Interviewer: The target is a bacterial protein, a lactococcin 972 family bacteriocin.

Its sequence is: MSTVWRHFAAVPITGLLLASTATIAMADTVNPPEGGVWRYGRGYSDYLHGSKKHGSSVQGVNFVRSPCVKAGSWSYARTDAAWFGNKAWYRTC

The starting antibody Fv, numbered sequentially along each chain (H: for heavy, L: for light), is: VH: QVQLVQSGAEVKKPGASVKVSCKASGYTFTDYAHHWVRQAPGQGLEWMGYISAEVSSIKYNEKFRGKATMTSDTSASTAYMELSSLRSDDTAVYYCARSVEGEPPFDYWGQGTTVTVSS VL: DIVMTQSPSTLSASVGDRVTITCKASQDIQDALAWYQQKPGKAPKLLISDADYLESGVPSRFSGSGSGTEFTLTISSLQPDDFATYFCQQYKKLPLTFGQGTKLEIK

Modelled complex:
């Protein structure tokens, strides 16, 4: 099972969130256990892996799936952010 | 451990309705979209639509709009599909399947529910 | 709608044969293609996703290739368990669509 996803919490439009909590809930850059660099936020998911084909996906207003791209290239997935239910995923291929 | 268990076979007369259930276990129901796929006897596979409870999204194949109504009960981890105004050409096996947020591939499928429509 | 056309419709082969099934998309679908195996009375089983990714638990004799509009499923050395019907499916664009299927029969 090579497809892995990560959840990030939606930030409600009318929510009363602290700036640090909203920043974490809205966007992050991490190094997944499968390797590489994953940058995600509401409406985007970008993944770079140095040694494996890889891809990314995002749910916002629409669901967008990148194709599997070659090692060393970024994958990109973009959609308009939704009010809630935003999610992002990465995968190795 | 991941499992989709569908309700049993149905025999119906033309004009009736049927509601097929698909109970999920072994995973968080709202992390996946649930699709319905039909297969008429001796025929191929035809996508009918999906429901994604977390984002409150339902998408129908336009061919089945008005024929099929998809719903879910998140507290019971169950997806439903109701077929209305049944005709003999609605005779088929109906599968549920899951995917990540509304897009294939379908990594797990239910066992299928046979719906037979005859007088 | 994106039309998926499989060929051949029926393929007769012997154990040990190398077989190839082709799937053509009416539009560019990049690598958004899956292959399924279906045995009589059973639900389809996912074999390959993203055109060439072999799913966990699927024997290595299965492989997929292609991108854009033309795709192939190959079984390098056919085994008795492989006699079934095979479907391709695109997931680039709604409505999701399947090929008509290829029935692989024992010769």
């Amino acid at each position: 099972m090579s497809t892995v996803w990560r959840h990030f919490a939606a930030v409600p439009i009318t929510g009363l969130l602290l700036a640090s909590t909203a920043t974490i809930a809205m966007a992050d850059t991490v190094n997944p256990p499968e390797g590489g660099v994953w940058r995600y936020g509401r409406g985007y998911s970008d993944y770079l892996h140095g040694s494996k084909k890889h891809g990314s996906s995002v749910q916002g207003v629409n669901f967008v799936r990148s194709p599997c791209v070659k090692a060393g290239s970024w994958s990109y997935a973009r959609t308009d952010a939704a009010w809630f239910g935003n999610k992002a995923w990465y995968r190795t291929c | 451990q991941v499992q989709l268990v569908q309700s049993g076979a149905e025999v119906k007369k033309p004009g009736a309705s049927v509601k097929v259930s698909c109970k999920a276990s072994g995973y968080t129901f709202t992390d996946y979209a649930h699709h319905w796929v039909r297969q008429a006897p001796g025929q191929g596979l035809e996508w009918m639509g999906y429901i994604s409870a977390e984002v409150s999204s339902i998408k129908y194949n336009e061919k089945f709009r008005g024929k099929a109504t998809m719903t879910s009960d998140t507290s019971a981890s169950t997806a439903y599909m109701e077929l209305s105004s049944l005709r003999s050409d609605d005779t088929a096996v109906y599968y549920c399947a899951r995917s990540v947020e509304g897009e294939p591939p379908f990594d797990y499928w239910g066992q299928g529910t046979t719906v037979t429509v005859s007088s | 709608d994106i039309v998926m056309t499989q060929s051949p419709s029926t393929l007769s082969a012997s154990v040990g044969d190398r077989v190839t099934i082709t799937c053509k998309a009416s539009q560019d679908i990049q690598d958004a293609l899956a292959w399924y195996q279906q045995k009589p009375g059973k639900a389809p089983k996912l074999l390959i996703s993203d055109a060439d990714y072999l799913e966990s638990g699927v024997p290595s004799r299965f492989s997929g290739s292609g991108s854009g509009t033309e795709f192939t499923l190959t079984i390098s050395s056919l085994q008795p368990d492989d006699f079934a019907t095979y479907f391709c499916q695109q997931y680039k664009k709604l409505p999701l669509t399947f090929g008509q299927g290829t029935k692989l029969e024992i010769k």

Designer: All the structures and binding effects here are computed, not measured.

Interviewer: What does D to H at position L:50 do?

Designer: It is predicted to be very harmful. L:D50, in CDR-L2, forms salt bridges with the target's R65 and R91 and rests against its C68. With histidine, the antibody cannot be placed reliably on the target. A larger, mostly neutral ring is probably a poor substitute for a negative charge beside these arginines.

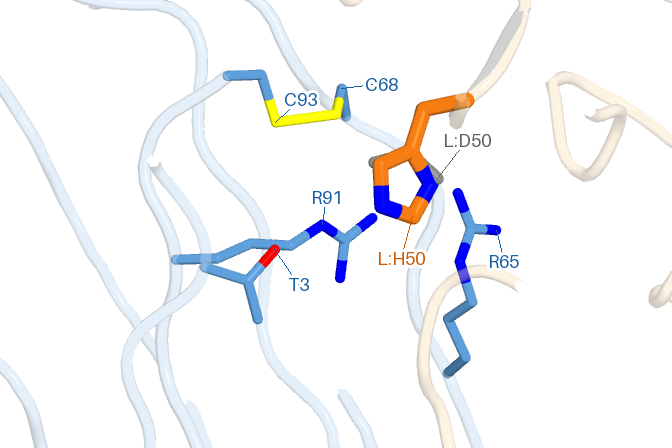
D to H at position L:50, overlaid on the earlier pose, with the old side chain gray, the new one orange, and target residues including R65, C68 and R91 blue. In every panel, a dashed line is a polar contact in that particular model; a bond that most other predictions lack is treated as absent in the text.

Interviewer: And E to V at position H:103?

Designer: That is predicted to be harmless, with no real gain. Both side chains lie against the target's F63, so this CDR-H3 contact seems not to need a charge. The pose shifts, bringing H:D31 against target F8 and L:Y53 against target V4, but the working design keeps its glutamate.

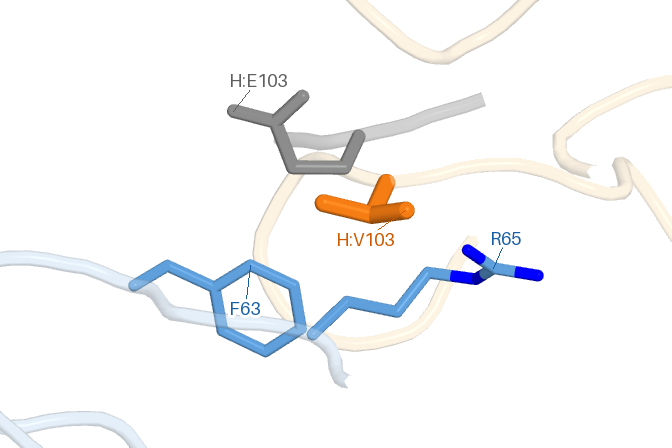
E to V at position H:103, with target F63 and R65.

Interviewer: What about D to N at position L:50?

Designer: This variant is expected to be a weaker binder, and its pose is uncertain. Asparagine is about the size of aspartate but cannot form the salt bridges to target R65 and R91. The loss is milder than with histidine, which suggests that both charge and size matter.

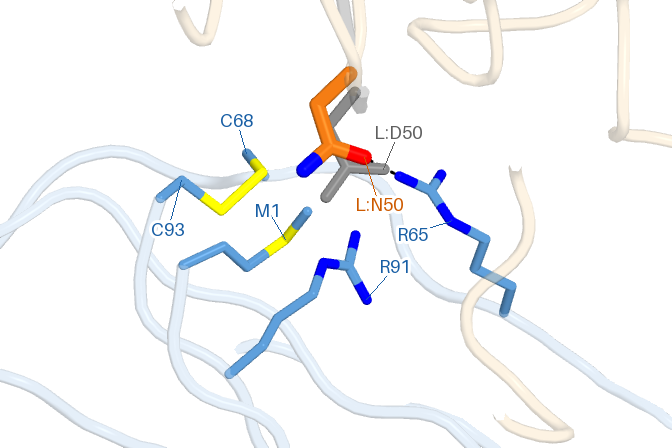
D to N at position L:50, near target R65, C68 and R91.

Interviewer: How does A to D at position L:32 fare?

Designer: The change is predicted to be very harmful. L:A32, in CDR-L1, only grazes target R65. An acid might seem a natural partner for that arginine, but no dependable pose emerges. Aspartate may lack room, or be repelled by the neighbouring L:D31.

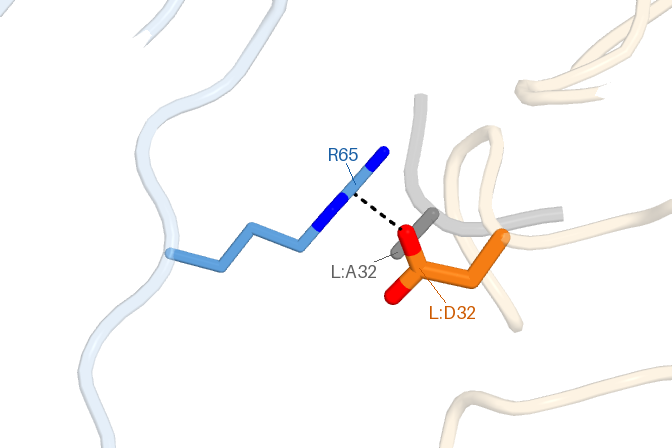
A to D at position L:32, with target R65.

Interviewer: What happens with D to Y at position L:50?

Designer: A much weaker binder is expected, with no clear placement on the target. Tyrosine removes the charge that pairs with target R65 and R91 and adds a bulky ring. As with histidine, the bulk plausibly compounds the loss of charge.

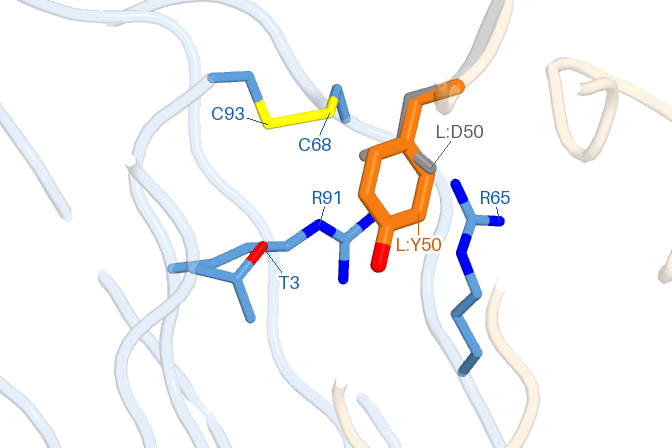
D to Y at position L:50, overlaid on the earlier pose near target R65, C68 and R91.

Interviewer: And A to Y at position L:32?

Designer: It is predicted to be strongly harmful. Alanine fits at the edge of target R65, while tyrosine leaves the complex unresolved. Since an acid and an aromatic both do badly, the simplest inference is that this spot needs a very small side chain.

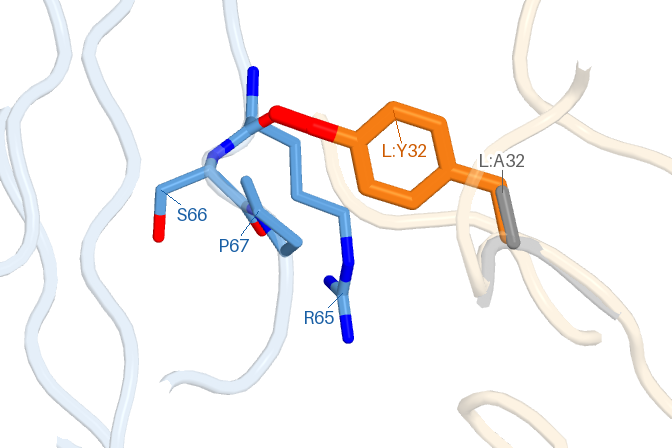
A to Y at position L:32, with target R65, S66 and P67.

Interviewer: What does S to F at position L:56 do?

Designer: The variant is expected to be a far weaker binder. L:S56, in CDR-L2, has no consistent contact with the target, and the phenylalanine version gives no trustworthy pose. The contacts do not explain this result.

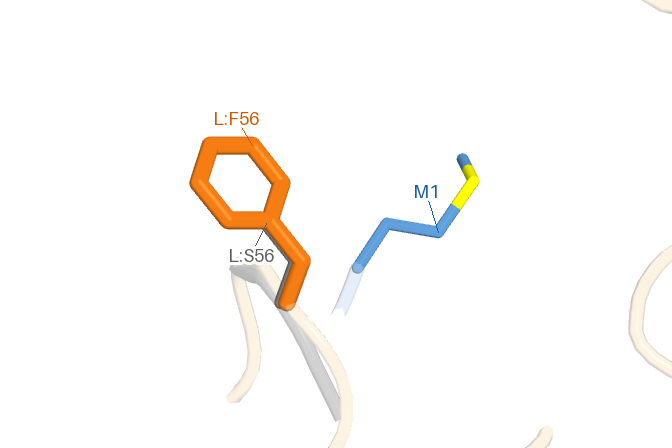
S to F at position L:56, overlaid on the earlier pose with target M1.

Interviewer: How about E to N at position H:54?

Designer: That is predicted to be very harmful. H:E54, in CDR-H2, lies against target K87. Asparagine is shorter and neutral, so it may lose both the reach and the attraction to that lysine, though the new pose is too uncertain to confirm this.

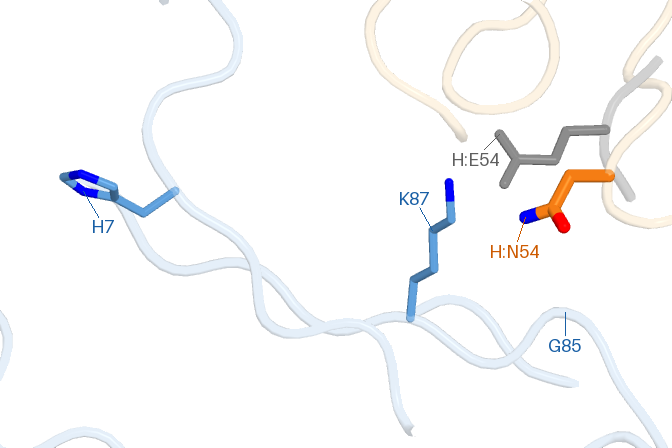
E to N at position H:54, with target H7, G85 and K87.

Interviewer: Suppose D to E at position L:31 comes together with Y to A at position L:91?

Designer: Together they are predicted to be very harmful. L:D31, in CDR-L1, forms a salt bridge with target R65, touches P67 and hydrogen-bonds to the backbone of C68. L:Y91, in CDR-L3, leans on the same arginine. The variant has no reliable pose. A longer acid could spoil the geometry, and alanine removes the ring beside R65, but the blame cannot be divided between them.

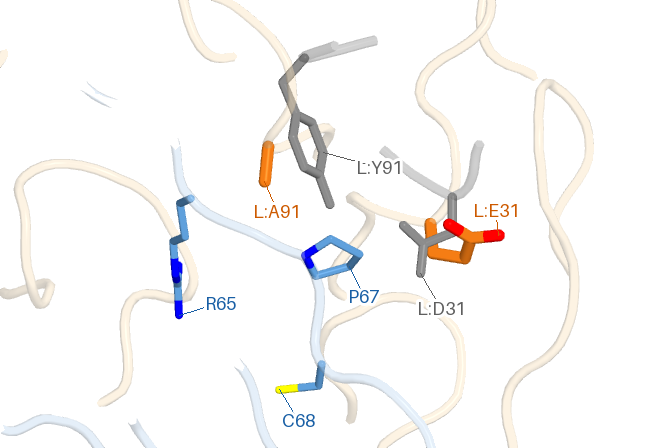
D to E at position L:31 and Y to A at position L:91, with target R65, P67 and C68.

Interviewer: What about E to S at position H:101?

Designer: It is expected to give a much weaker binder. H:E101, in CDR-H3, lies against target W89, and with serine the binding arrangement is unclear. Serine is probably too short to cover the tryptophan, and it also gives up a negative charge near a basic surface.

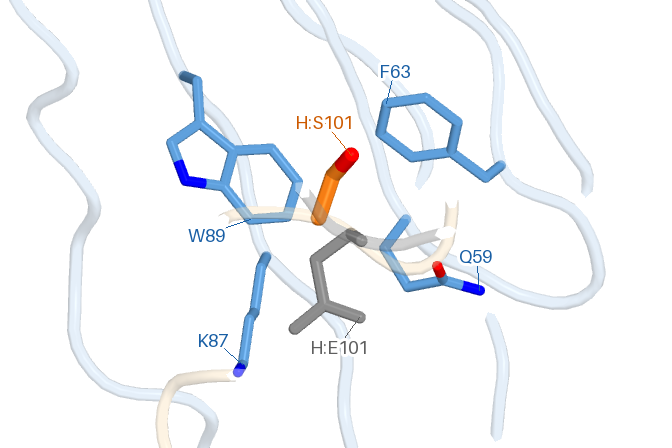
E to S at position H:101, with target Q59, F63, K87 and W89.

Interviewer: And next door, V to T at position H:100?

Designer: This change is predicted to be harmful. Valine only brushes target W89, and threonine has nearly the same shape, yet the pose becomes doubtful. Trading a methyl group for a hydroxyl may be unfavorable in a spot that prefers a nonpolar surface.

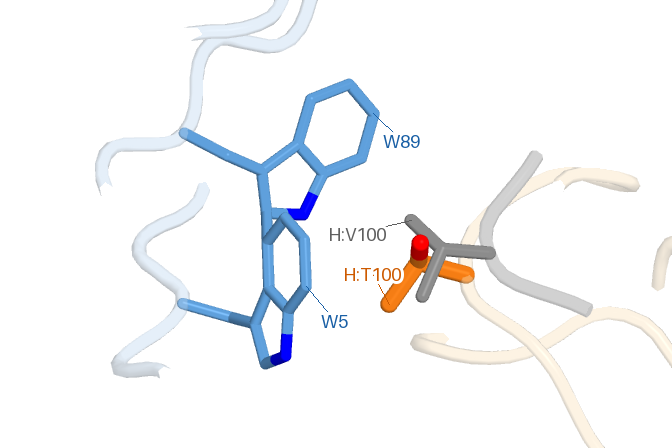
V to T at position H:100, with target W5 and W89.

Interviewer: How does D to M at position L:31 turn out?

Designer: A far weaker binder is expected, without a well-defined complex. Methionine could in principle still touch target P67, but it cannot form the salt bridge to R65 and is a poor hydrogen-bond partner for the C68 backbone. Those polar contacts are the likely loss.

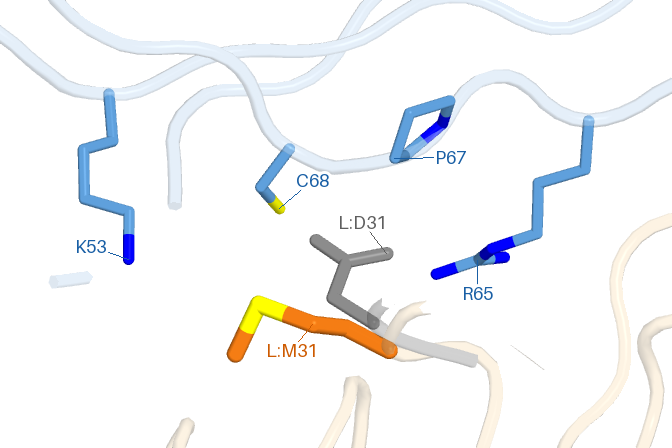
D to M at position L:31, with target K53, R65, P67 and C68.

Interviewer: What about D to E at position H:31 along with P to A at position H:104?

Designer: The pair is predicted to be very helpful, and both changes enter the working design. H:D31, in CDR-H1, sits against target W5, whereas H:E31, in a shifted pose, makes a backbone hydrogen bond to target K87. Position H:104 has no lasting target contact as either proline or alanine, though removing the proline may let CDR-H3 settle differently. Neither change can be credited alone.

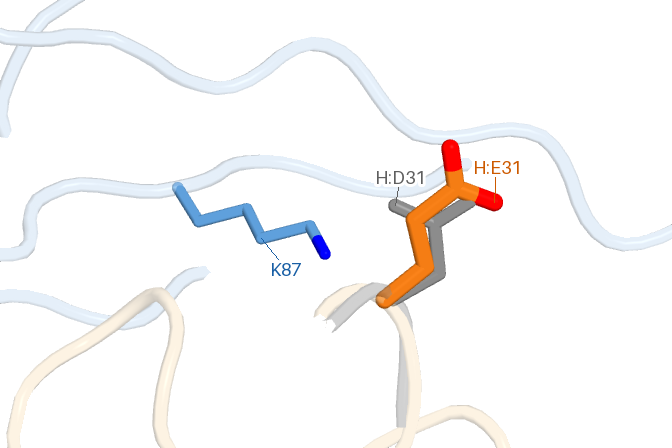
D to E at position H:31, with the old binder overlaid on the new pose beside target K87.

Interviewer: From that design, what does E to R at position H:101 do?

Designer: It is predicted to be very harmful. In the working design, H:E101 now hydrogen-bonds to target S57 and nestles against S57, F63 and W89. Arginine yields no credible pose. It is longer and reverses the charge near target R65. Taken with the serine result, this suggests that the site wants glutamate's length and charge.

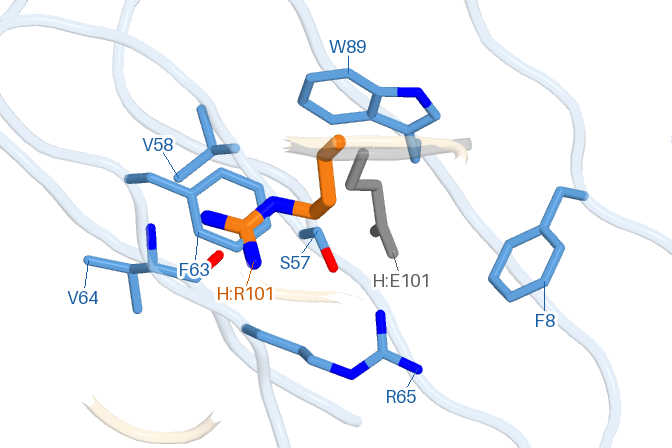
E to R at position H:101, overlaid on the earlier pose near target S57, F63, R65 and W89.

Interviewer: And Y to N at position L:53?

Designer: This variant is expected to be a stronger binder and becomes the working design. The CDR-L2 tyrosine touches target C93, and asparagine does the same, so the ring appears unnecessary. That unchanged contact does not explain the gain.

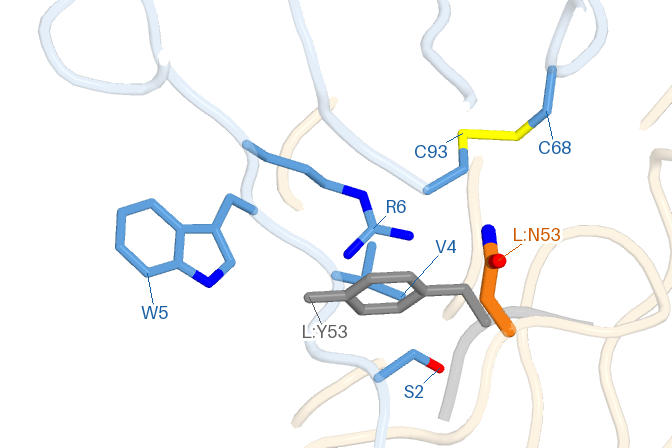
Y to N at position L:53, near target S2, V4, C68 and C93.

Interviewer: What if E to R at position H:101 is combined with N to S at position L:53?

Designer: The combination is predicted to be very harmful. By now H:E101 has a salt bridge with target R65 as well as its contacts with S57, F63 and W89, while L:N53 touches target C93. The variant cannot be positioned with confidence. Arginine would put like charges together, and its poor showing alone could account for this one, so the serine's effect remains unknown.

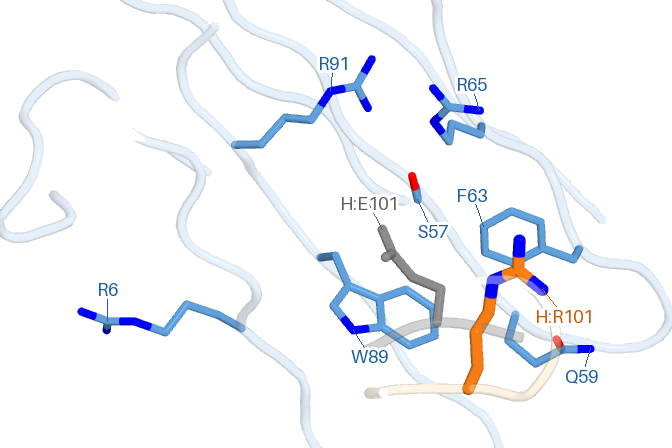
E to R at position H:101, near target S57, F63, R65 and W89.

Interviewer: How about G to P at position H:102?

Designer: It is predicted to be helpful, and the working design takes it on. Glycine scarcely reaches target F63, whereas proline sits against both F63 and W89. Its nonpolar ring suits aromatic neighbours, and its restricted backbone may also steady CDR-H3.

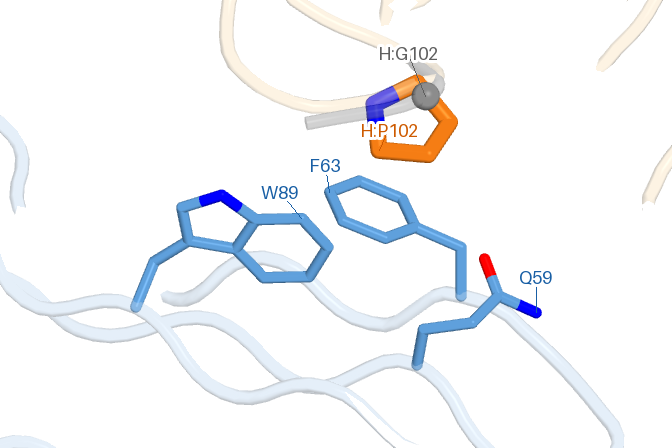
G to P at position H:102, with target Q59, F63 and W89.

Interviewer: Which design comes out best overall?

Designer: The one carrying D to E at position H:31, G to P at position H:102, P to A at position H:104 and Y to N at position L:53. It is expected to be a much stronger binder than the starting antibody.

Its sequence is: VH: QVQLVQSGAEVKKPGASVKVSCKASGYTFTEYAHHWVRQAPGQGLEWMGYISAEVSSIKYNEKFRGKATMTSDTSASTAYMELSSLRSDDTAVYYCARSVEPEAPFDYWGQGTTVTVSS VL: DIVMTQSPSTLSASVGDRVTITCKASQDIQDALAWYQQKPGKAPKLLISDADNLESGVPSRFSGSGSGTEFTLTISSLQPDDFATYFCQQYKKLPLTFGQGTKLEIK

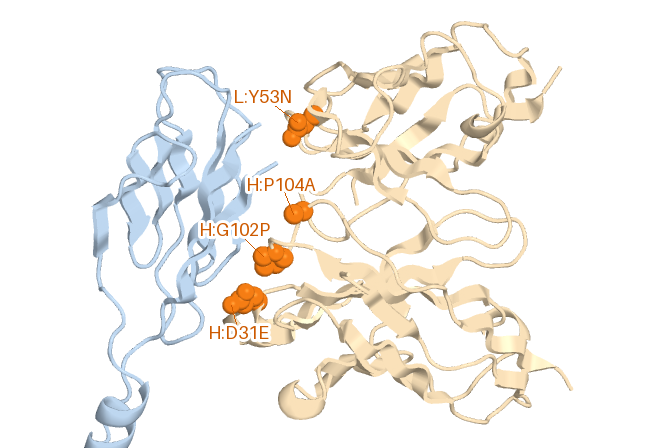
The whole final complex, with the target pale blue, the binder pale orange, and the side chains that differ from the start as orange spheres.

Interviewer: So what does this target want from a binder?

Designer: The predictions favor acids facing its basic residues. In the final model, L:D50 pairs with target R65 and R91, H:E101 with R65, and H:E54 with K87, while L:D31 holds the target's loop at P67 and C68. Every variant that replaces one of these acids is expected to be a weaker binder. L:D52 also pairs with target K53, though no variant tests it.

They also favor compact nonpolar side chains against the target's aromatics: H:P102 on F63 and W89, and H:V100, which ends up on W5 and nearby T3. H:E31, which finally touches target W5 as well as K87, is favored together with H:A104. Asparagine is preferred to tyrosine at L:53, and H:103 accepts glutamate or valine, at least in the starting design.

The predictions argue against neutralizing or reversing the key acids, enlarging L:A32, making H:100 polar, or putting phenylalanine at L:56. Keeping L:Y91 against target R65 is prudent too, although its own contribution is never isolated.